A nanobody against a 3-hydroxyacyl-[acyl-carrier-protein] dehydratase

The starting design is a 122-residue nanobody set against the 3-hydroxyacyl-[acyl-carrier-protein] dehydratase of a Gemmatimonadota bacterium. Every structure here is a computed model, and every outcome is a prediction drawn from those models, not a measurement.

Target: MLLVDRITEYEAGRRIVGIKNVTINEPFFQGHYPGHPVMPGVLVIEAMAQVGGLLLMDQIENCEDKVVYFMSLDNVKWRRPITPGDTIVFELELTKYRRQVCKMRGCAYVEGKLAAEADLMARIVDR

Starting nanobody: QVQLVESGGGVVQAGGSLRLSCAASGSSFTLFIMAWYRQAPGNVRRLVAAITTDSGSTNYEDSVRGRFTISRDNAENTVSLQMNSLKPEDTAIYYCNVMFRDLVTGRLGRSWGQGTQVTVSS

Predicted complex (target, then binder):
């Protein structure tokens, strides 16, 4: 499920910014929680990883011969709930790329305030 | 599936100008980022310029900043690169690149053009 609506900034090999608008009609609000809709934290991180995946495509010269596996999430923090009517701004920066291992720092902001953050590690491997 | 058609390459004297154009075609896709890369003989392919299709935010390699201008036409799914004050070191094969969403599969994808030669003579 693609959770990214727009890409607003892109610096190949370095940084990317994407946006998700959160609406009351999102299917992930059903049962989470009745009368108190909150976007599941795991889906916030999933959307963050999708924005980062676009940045990683720049690092793959023959993408049809390679795949990306996200291997770990570290220092994950959910600082504020995300609710209907919010626009999430995801910012991801490539912090290390060596020997087909990529590390990224990810942040999610709502109205300029940090709502979630994580360090992401991915490996690019041959098919 | 996104197919890219590049045009505008050629031979030009130093100090001259060229305009590259690339049109994306196919069915059921949304473009996120359009870009130009170049590959000089014996070197790896490197980004020259990129533009986001939504906001028009641009990014340039340092050696071309102020001389090259990337632009897009979202109605025609076209990206262009205006190259002014060309230098011999700009000689390379220039490749159009897009990053897109496939609306049928929902997956992210990337496509490359075949490349167009730009040669800048002294």
């Amino acid at each position: 499920m693609l959770l990214v609506d727009r890409i607003t900034e892109y610096e190949a090999g370095r940084r990317i910014v994407g946006i998700k608008n959160v609406t009351i009609n999102e299917p992930f609000f059903q049962g989470h929680y009745p009368g108190h809709p909150v976007m599941p934290g795991v889906l916030v991180i999933e959307a963050m990883a999708q924005v980062g995946g676009l940045l990683l495509m720049d690092q793959i010269e023959n993408c049809e011969d390679k795949v990306v596996y996200f291997m770990s999430l570290d220092n994950v923090k959910w600082r504020r709930p995300i609710t209907p009517g919010d626009t999430i701004v995801f910012e991801l920066e490539l912090t290390k790329y060596r020997r087909q291992v990529c590390k990224m720092r990810g942040c999610a902001y709502v109205e300029g305030k940090l709502a979630a953050e994580a360090d992401l590690m991915a490996r690019i491997v041959d098919r | 599936q996104v197919q890219l058609v590049e045009s505008g390459g050629g031979v030009v004297q130093a100090g001259g100008s060229l305009r590259l154009s690339c049109a994306a075609s196919g069915s059921s896709f949304t473009l996120f980022i359009m870009a130009w890369y170049r590959q000089a003989p014996g070197n790896v392919r490197r980004l020259v310029a990129a533009i986001t299709t939504d906001s028009g935010s641009t990014n340039y390699e340092d050696s071309v900043r102020g001389r090259f201008t990337i632009s897009r036409d979202n109605a025609e799914n076209t990206v262009s690169l205006q190259m002014n004050s060309l230098k011999p070191e700009d000689t390379a094969i220039y490749y159009c690149n897009v990053m897109f969403r496939d609306l049928v599969t929902g997956r992210l994808g990337r496509s490359w053009g075949q490349g167009t030669q730009v040669t800048v003579s002294s």

Numbering runs sequentially along each chain, without an antibody scheme. The binder's CDR1 and CDR2 lie along the target's strand from Arg6 to Glu11, with binder Ile33 and Ala50 against target Tyr10. CDR3 covers target Leu2 and the helix carrying Leu54, Met57 and Asp58, and the binder's framework Tyr37 hydrogen-bonds to that aspartate. Each step edits the best design so far, called the parent.

Step 1. T52V and D54G alter CDR2, where Thr52 rests on target Ile7, Thr8 and Glu9, and Asp54 forms a salt bridge with target Arg6. The result is a predicted loss, and the parent stays. The variant cannot be placed reliably on the target. A hydroxyl and a charge disappear together, so neither edit can be blamed alone.

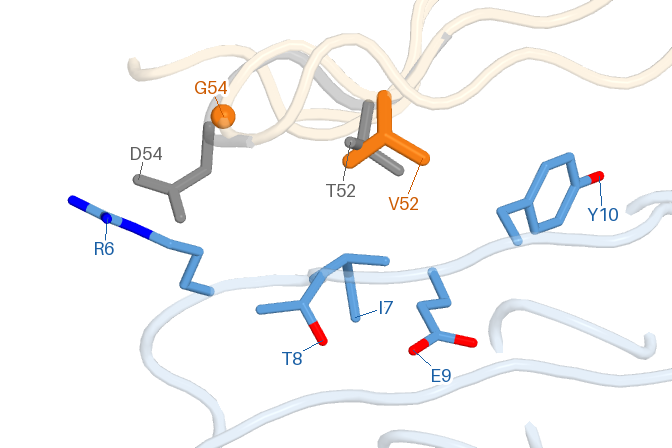
T52V and D54G beside target Arg6 to Tyr10, with old side chains gray, new ones orange and target residues blue. Each close-up shows one of several predicted models, with close polar atoms joined by dashes; some don't hold up in repeat predictions, and the text doesn't count them.

Step 2. R101S and R110Y replace CDR3 arginines. Arg101 touches target Leu2, while Arg110 pairs with target Asp58 and hydrogen-bonds to the backbone of Met57 and Ile60. Predicted binding is about unchanged, and neither edit is kept. Ser101 only grazes Leu2, but Tyr110 lies against target Met57, Cys63 and Glu64, bonding to the backbone of the latter two. These contacts may offset the lost salt bridge.

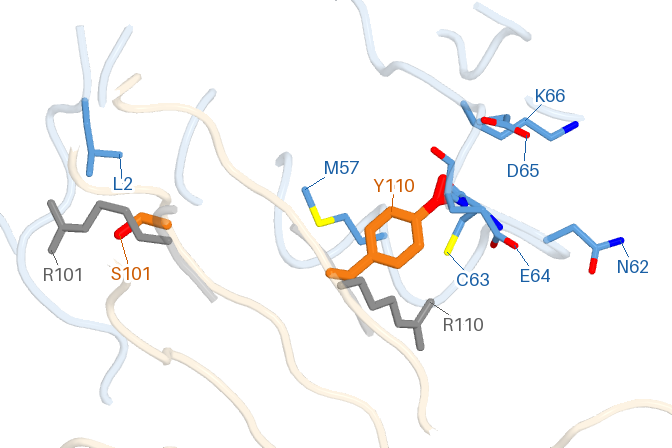
R110Y and R101S with target Leu2, Met57 and Asn62 to Lys66.

Step 3. L108P changes a CDR3 leucine that sits against target Leu2, Leu54 and Met57. The prediction hardly moves, so leucine stays. Proline gives up Leu2 but still reaches Leu54 and Met57, suggesting that a compact nonpolar ring is enough in this pose.

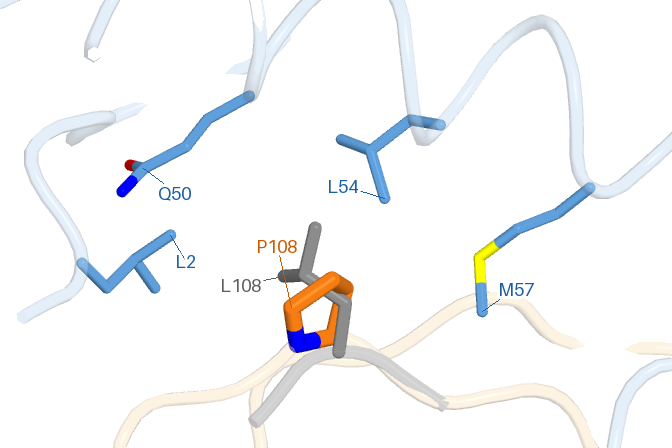
L108P with target Leu2, Gln50, Leu54 and Met57.

Step 4. G106M and G109Q add side chains to CDR3 glycines that skim target Leu2 and Met57, respectively. The pair is neutral in the prediction and is dropped. Met106 settles against Leu2, while Gln109 remains peripheral. Binder Arg101 gains a hydrogen bond to the backbone of target Val4, but binder Leu108 leaves Met57, so the changes may cancel.

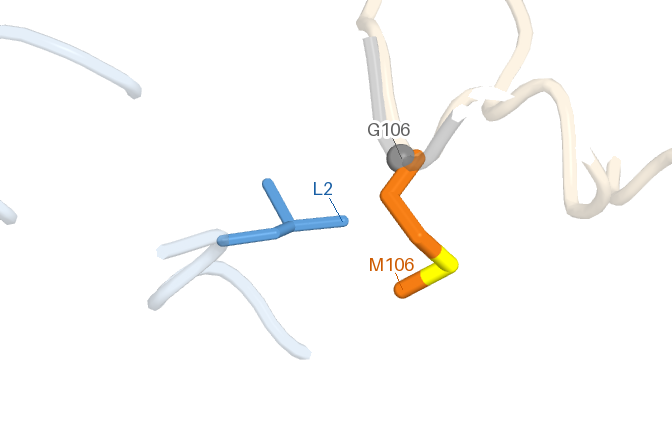
G106M beside target Leu2.

Step 5. S57D puts a negative charge on a CDR2 serine that only brushes target Thr8 and Glu9. No gain or loss is predicted, and the parent stands. The aspartate is just as loosely engaged, probably leaving its charge in solvent.

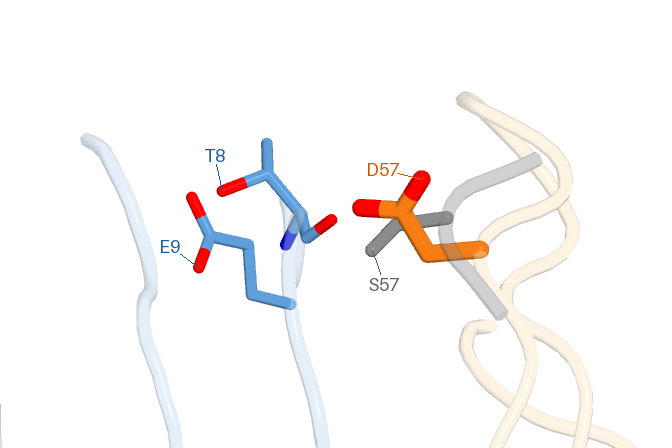
S57D near target Thr8 and Glu9.

Step 6. T52M lengthens the CDR2 residue over target Ile7, Thr8 and Glu9. M99F comes with it, replacing a CDR3 methionine that touches target Tyr10, Leu54, Met57 and Asp58. This is a predicted gain, and the variant becomes the parent. The pose shifts: Met52 lies on Thr8 and Glu9, and Phe99 meets Tyr10, Ile16 and Leu54. Binder Arg101 now hydrogen-bonds to the backbone of target Val4 and Asp5, though binder Ala50 slips off Tyr10. An aromatic ring plausibly suits the hydrophobic patch between strand and helix, but the credit belongs to the pair.

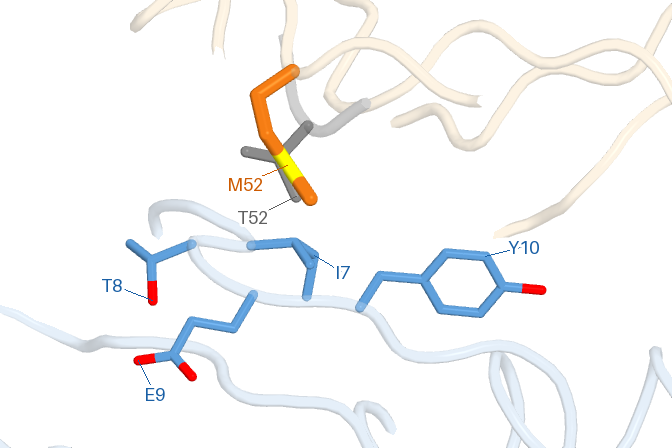
T52M with target Ile7 to Tyr10.

Step 7. L103E swaps a CDR3 leucine with no lasting target contact for a charged residue. A predicted gain follows, and Glu103 is carried forward. It makes no lasting contact either, although binder Arg107 acquires a salt bridge with target Glu46. Glutamate may suit an exposed loop position better, but the contacts do not establish the cause.

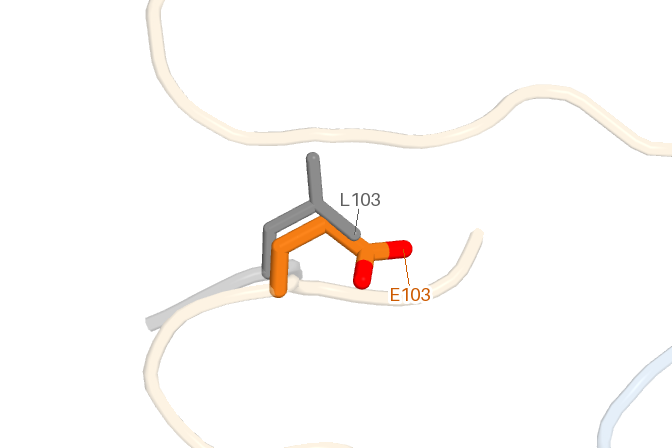
L103E, with no target residue close enough to draw.

Step 8. N59V and L108V introduce valines. CDR2's Asn59 is at the edge of target Tyr10, and in the shifted pose CDR3's Leu108 nestles among target Val4, Gln50, Val51 and Leu54. The predicted loss is large, and both edits are discarded. No dependable pose emerges. The shorter valine may underfill the pocket at 108, though the edit at 59 could also be responsible.

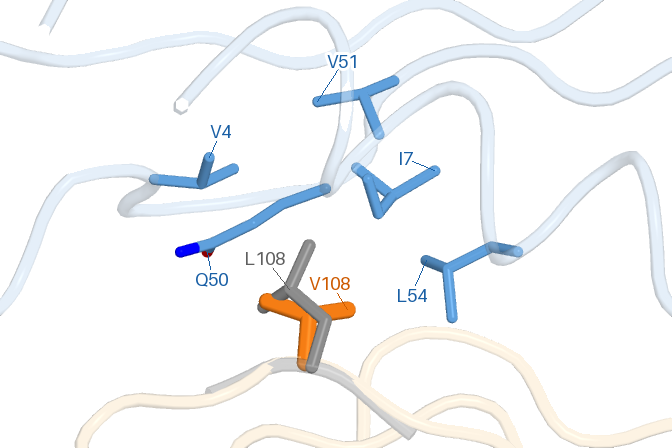
L108V laid onto the parent's pose, with target Val4, Ile7, Gln50, Val51 and Leu54.

Step 9. L108F alone enlarges the same leucine in its pocket of target Val4, Gln50, Val51 and Leu54. It brings a large predicted loss, so leucine remains. The ring touches Val4, Ile7 and Leu54 but misses Gln50 and Val51. Binder Phe32 loses target Ile7, binder Phe99 loses target Ile16, and the salt bridge to target Glu46 breaks. The ring probably fits poorly and displaces its neighbours.

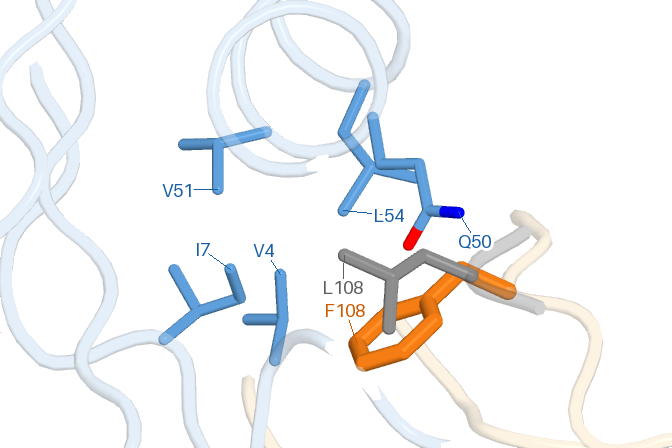
L108F with target Val4, Ile7, Gln50, Val51 and Leu54.

Step 10. F32Y adds a hydroxyl to the CDR1 ring lying on target Asp5, Arg6 and Ile7, while G109F enlarges a CDR3 glycine that skims target Leu54. Together they give a predicted loss and are not kept. Tyr32 retains the ring's contacts and bonds to the backbone of target Val4, but binder Arg101 loses its backbone bond to Asp5. Phe109 finds little to touch. Tyrosine may compete with the arginine, though neither edit is isolated.

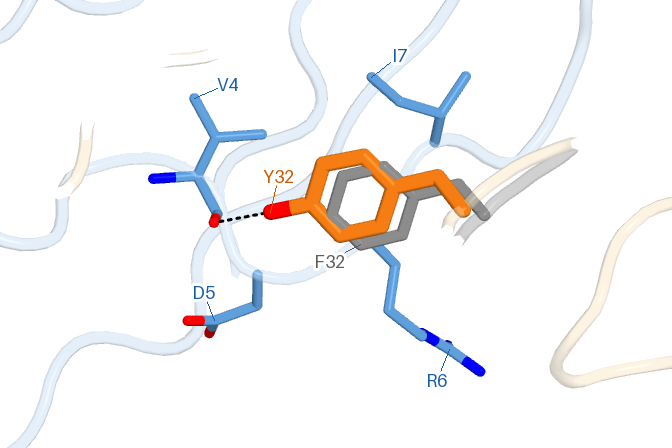
F32Y with target Val4 to Ile7.

Step 11. R107L removes the CDR3 arginine paired with target Glu46. Predicted binding stays about level, and the parent is retained. Leu107 merely brushes target Gln50. The salt bridge therefore seems dispensable, making it a weak explanation for step 7.

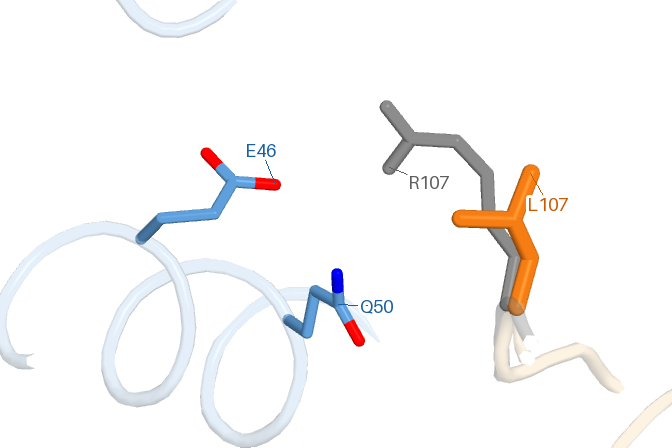
R107L near target Glu46 and Gln50.

Step 12. F32L shrinks the CDR1 residue on target Asp5, Arg6 and Ile7, and D54G removes CDR2's salt bridge to Arg6. The pair yields a predicted gain and becomes the parent. Leu32 keeps only Ile7, and Gly54 scarcely reaches Arg6. Elsewhere, binder Leu47 closes on target Tyr10, and binder Asn59 bonds to that tyrosine's backbone. Less bulk at one end may let the nanobody seat better around Tyr10. D54G also featured in step 1, so its effect may depend on context.

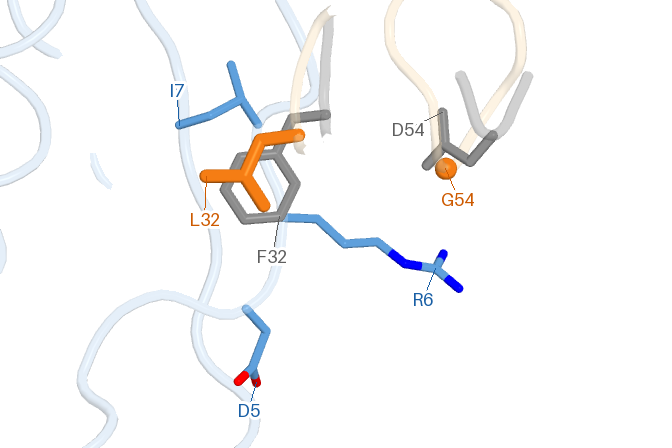
F32L and D54G with target Asp5, Arg6 and Ile7.

Step 13. G54D restores aspartate where the binder's glycine grazes target Arg6, and L108Y replaces the leucine against target Val4, Gln50 and Leu54. A large predicted loss leaves the parent in place. The model finds no convincing arrangement of the complex. Since earlier parents carried Asp54 and phenylalanine fared badly at 108, the bulky tyrosine is the likelier cause.

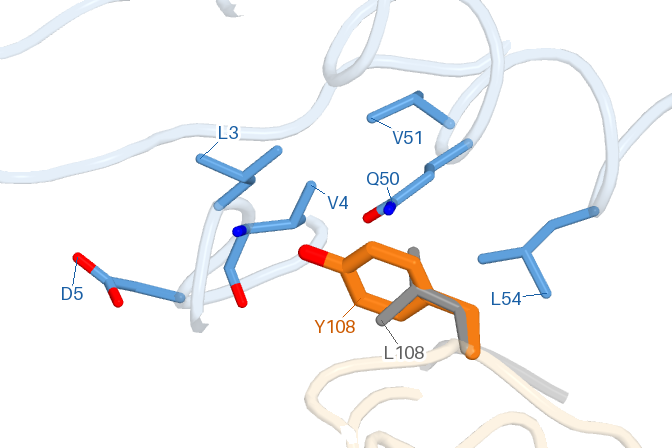
L108Y laid onto the parent's pose, with target Leu3, Val4, Asp5, Gln50, Val51 and Leu54.

Step 14. I33W puts tryptophan in place of the CDR1 isoleucine touching target Ile7 and Tyr10. The edit is rejected with a large predicted loss. No reliable pose remains, probably because the indole is too big for this closely packed spot.

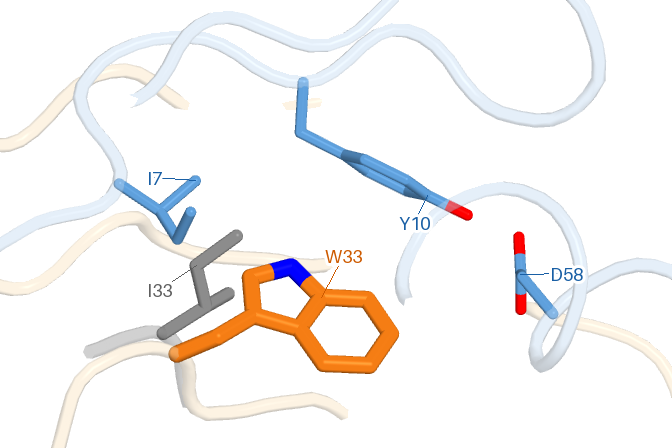
I33W with target Ile7, Tyr10 and Asp58.

Step 15. A50S adds a hydroxyl to the CDR2 alanine, which in this parent again rests on target Tyr10. The predicted loss is large, and alanine stays. Serine hardly meets Tyr10, and binder Leu47 and Asn59 lose their hold on it too, although binder Met52 moves in. Even a small polar group seems to disturb the packing around this ring.

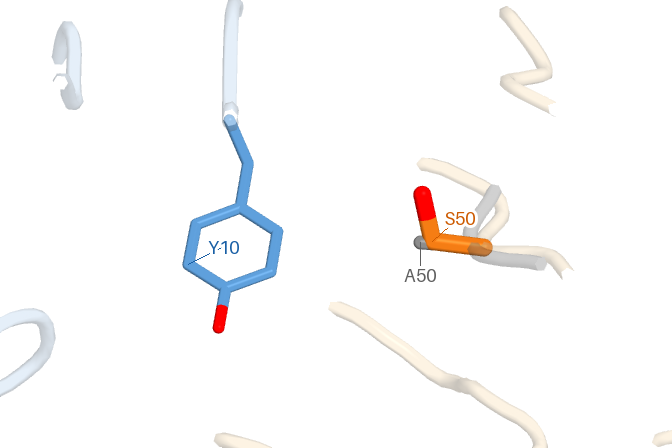
A50S beside target Tyr10.

Step 16. R101I replaces the CDR3 arginine that touches target Leu2 and bonds to the backbone of Val4 and Asp5. This produces a large predicted loss and is not kept. The variant has no trustworthy pose, and isoleucine's side chain cannot supply those hydrogen bonds. Serine was tolerated in step 2, before the bonds formed, so arginine probably matters most in the shifted pose.

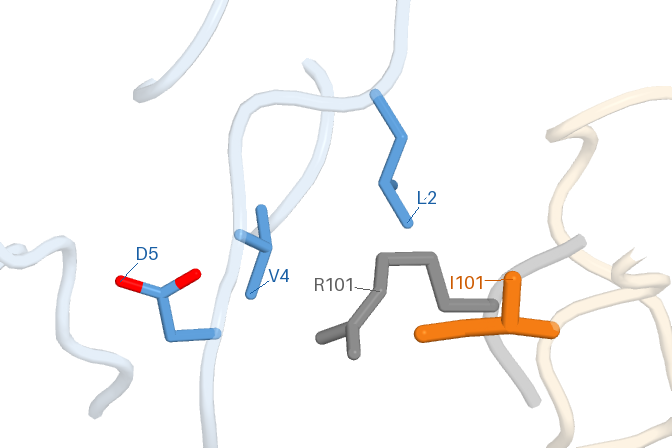
R101I with target Leu2, Val4 and Asp5.

Step 17. G109P stiffens CDR3 at the glycine skimming target Leu54. Glycine is retained after a large predicted loss. Proline makes no lasting target contact, and neighbouring Arg110 loses its bond to the Leu54 backbone. Binder Tyr37 and Leu47 also let go of target Tyr10. Proline's restricted backbone probably distorts the loop.

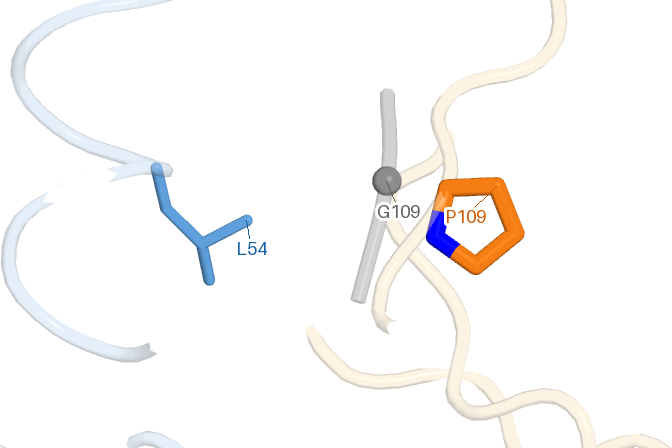
G109P near target Leu54.

Step 18. I33S trims the CDR1 residue on target Ile7 and Tyr10, and S55H enlarges a CDR2 serine at the fringe of target Thr8. The outcome is a large predicted loss, so the parent stands. The complex cannot be modelled with confidence. Losing isoleucine's nonpolar surface is a plausible cause, but histidine's share is unknown.

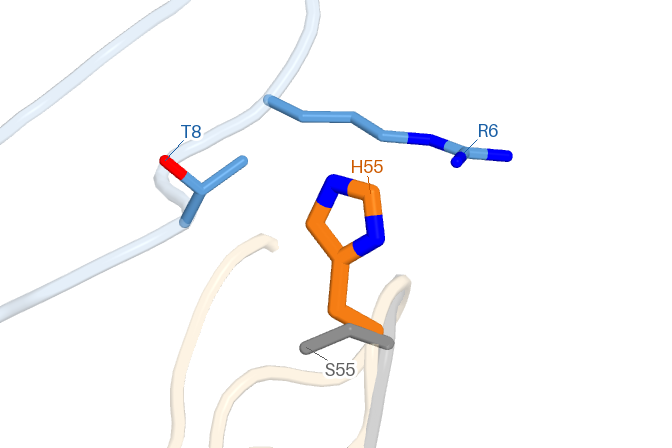
S55H laid onto the parent's pose, with target Arg6 and Thr8.

The best design overall comes from step 12 and carries F32L, T52M, D54G, M99F and L103E. It shows a large predicted gain over the start, with a confidently modelled interface.

Final nanobody: QVQLVESGGGVVQAGGSLRLSCAASGSSFTLLIMAWYRQAPGNVRRLVAAIMTGSGSTNYEDSVRGRFTISRDNAENTVSLQMNSLKPEDTAIYYCNVFFRDEVTGRLGRSWGQGTQVTVSS

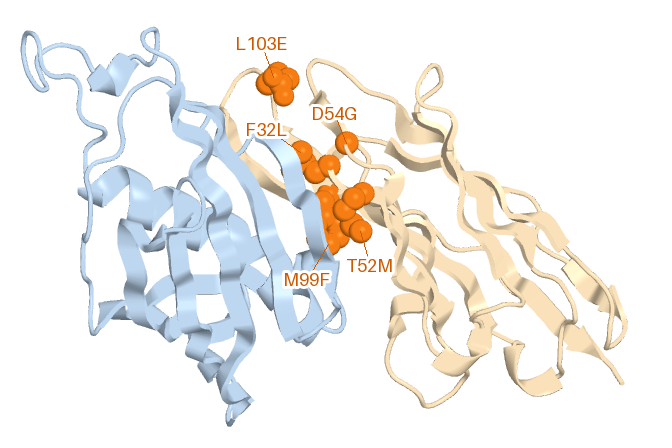
The whole final complex, with the target pale blue, the binder pale orange and side chains that differ from the start as orange spheres.

The predictions favor a binder that fits closely around target Tyr10. That means a medium-sized nonpolar Ile33 and a small nonpolar Ala50, supported by Leu47 and by hydrogen bonds from Tyr37 and Asn59. Binder Phe99 links Tyr10 to target Ile16 and Leu54, while Leu32 and Met52 cover target Ile7 and Thr8, though each of these arrived in a paired edit. In CDR3, the favored pose has leucine at 108 against target Val4, Gln50 and Leu54, a flexible glycine at 109, and glutamate at 103, away from the target. Binder Arg101 holds the backbone of target Val4 and Asp5, and Arg110 pairs with target Asp58.

In this pose, the predictions disfavor aromatic bulk at binder positions 33 and 108, a hydroxyl at 50, isoleucine at 101 and proline at 109. Salt bridges to target Arg6 and Glu46 appear optional, and matter less to predicted binding than well-fitted side chains at the centre of the interface.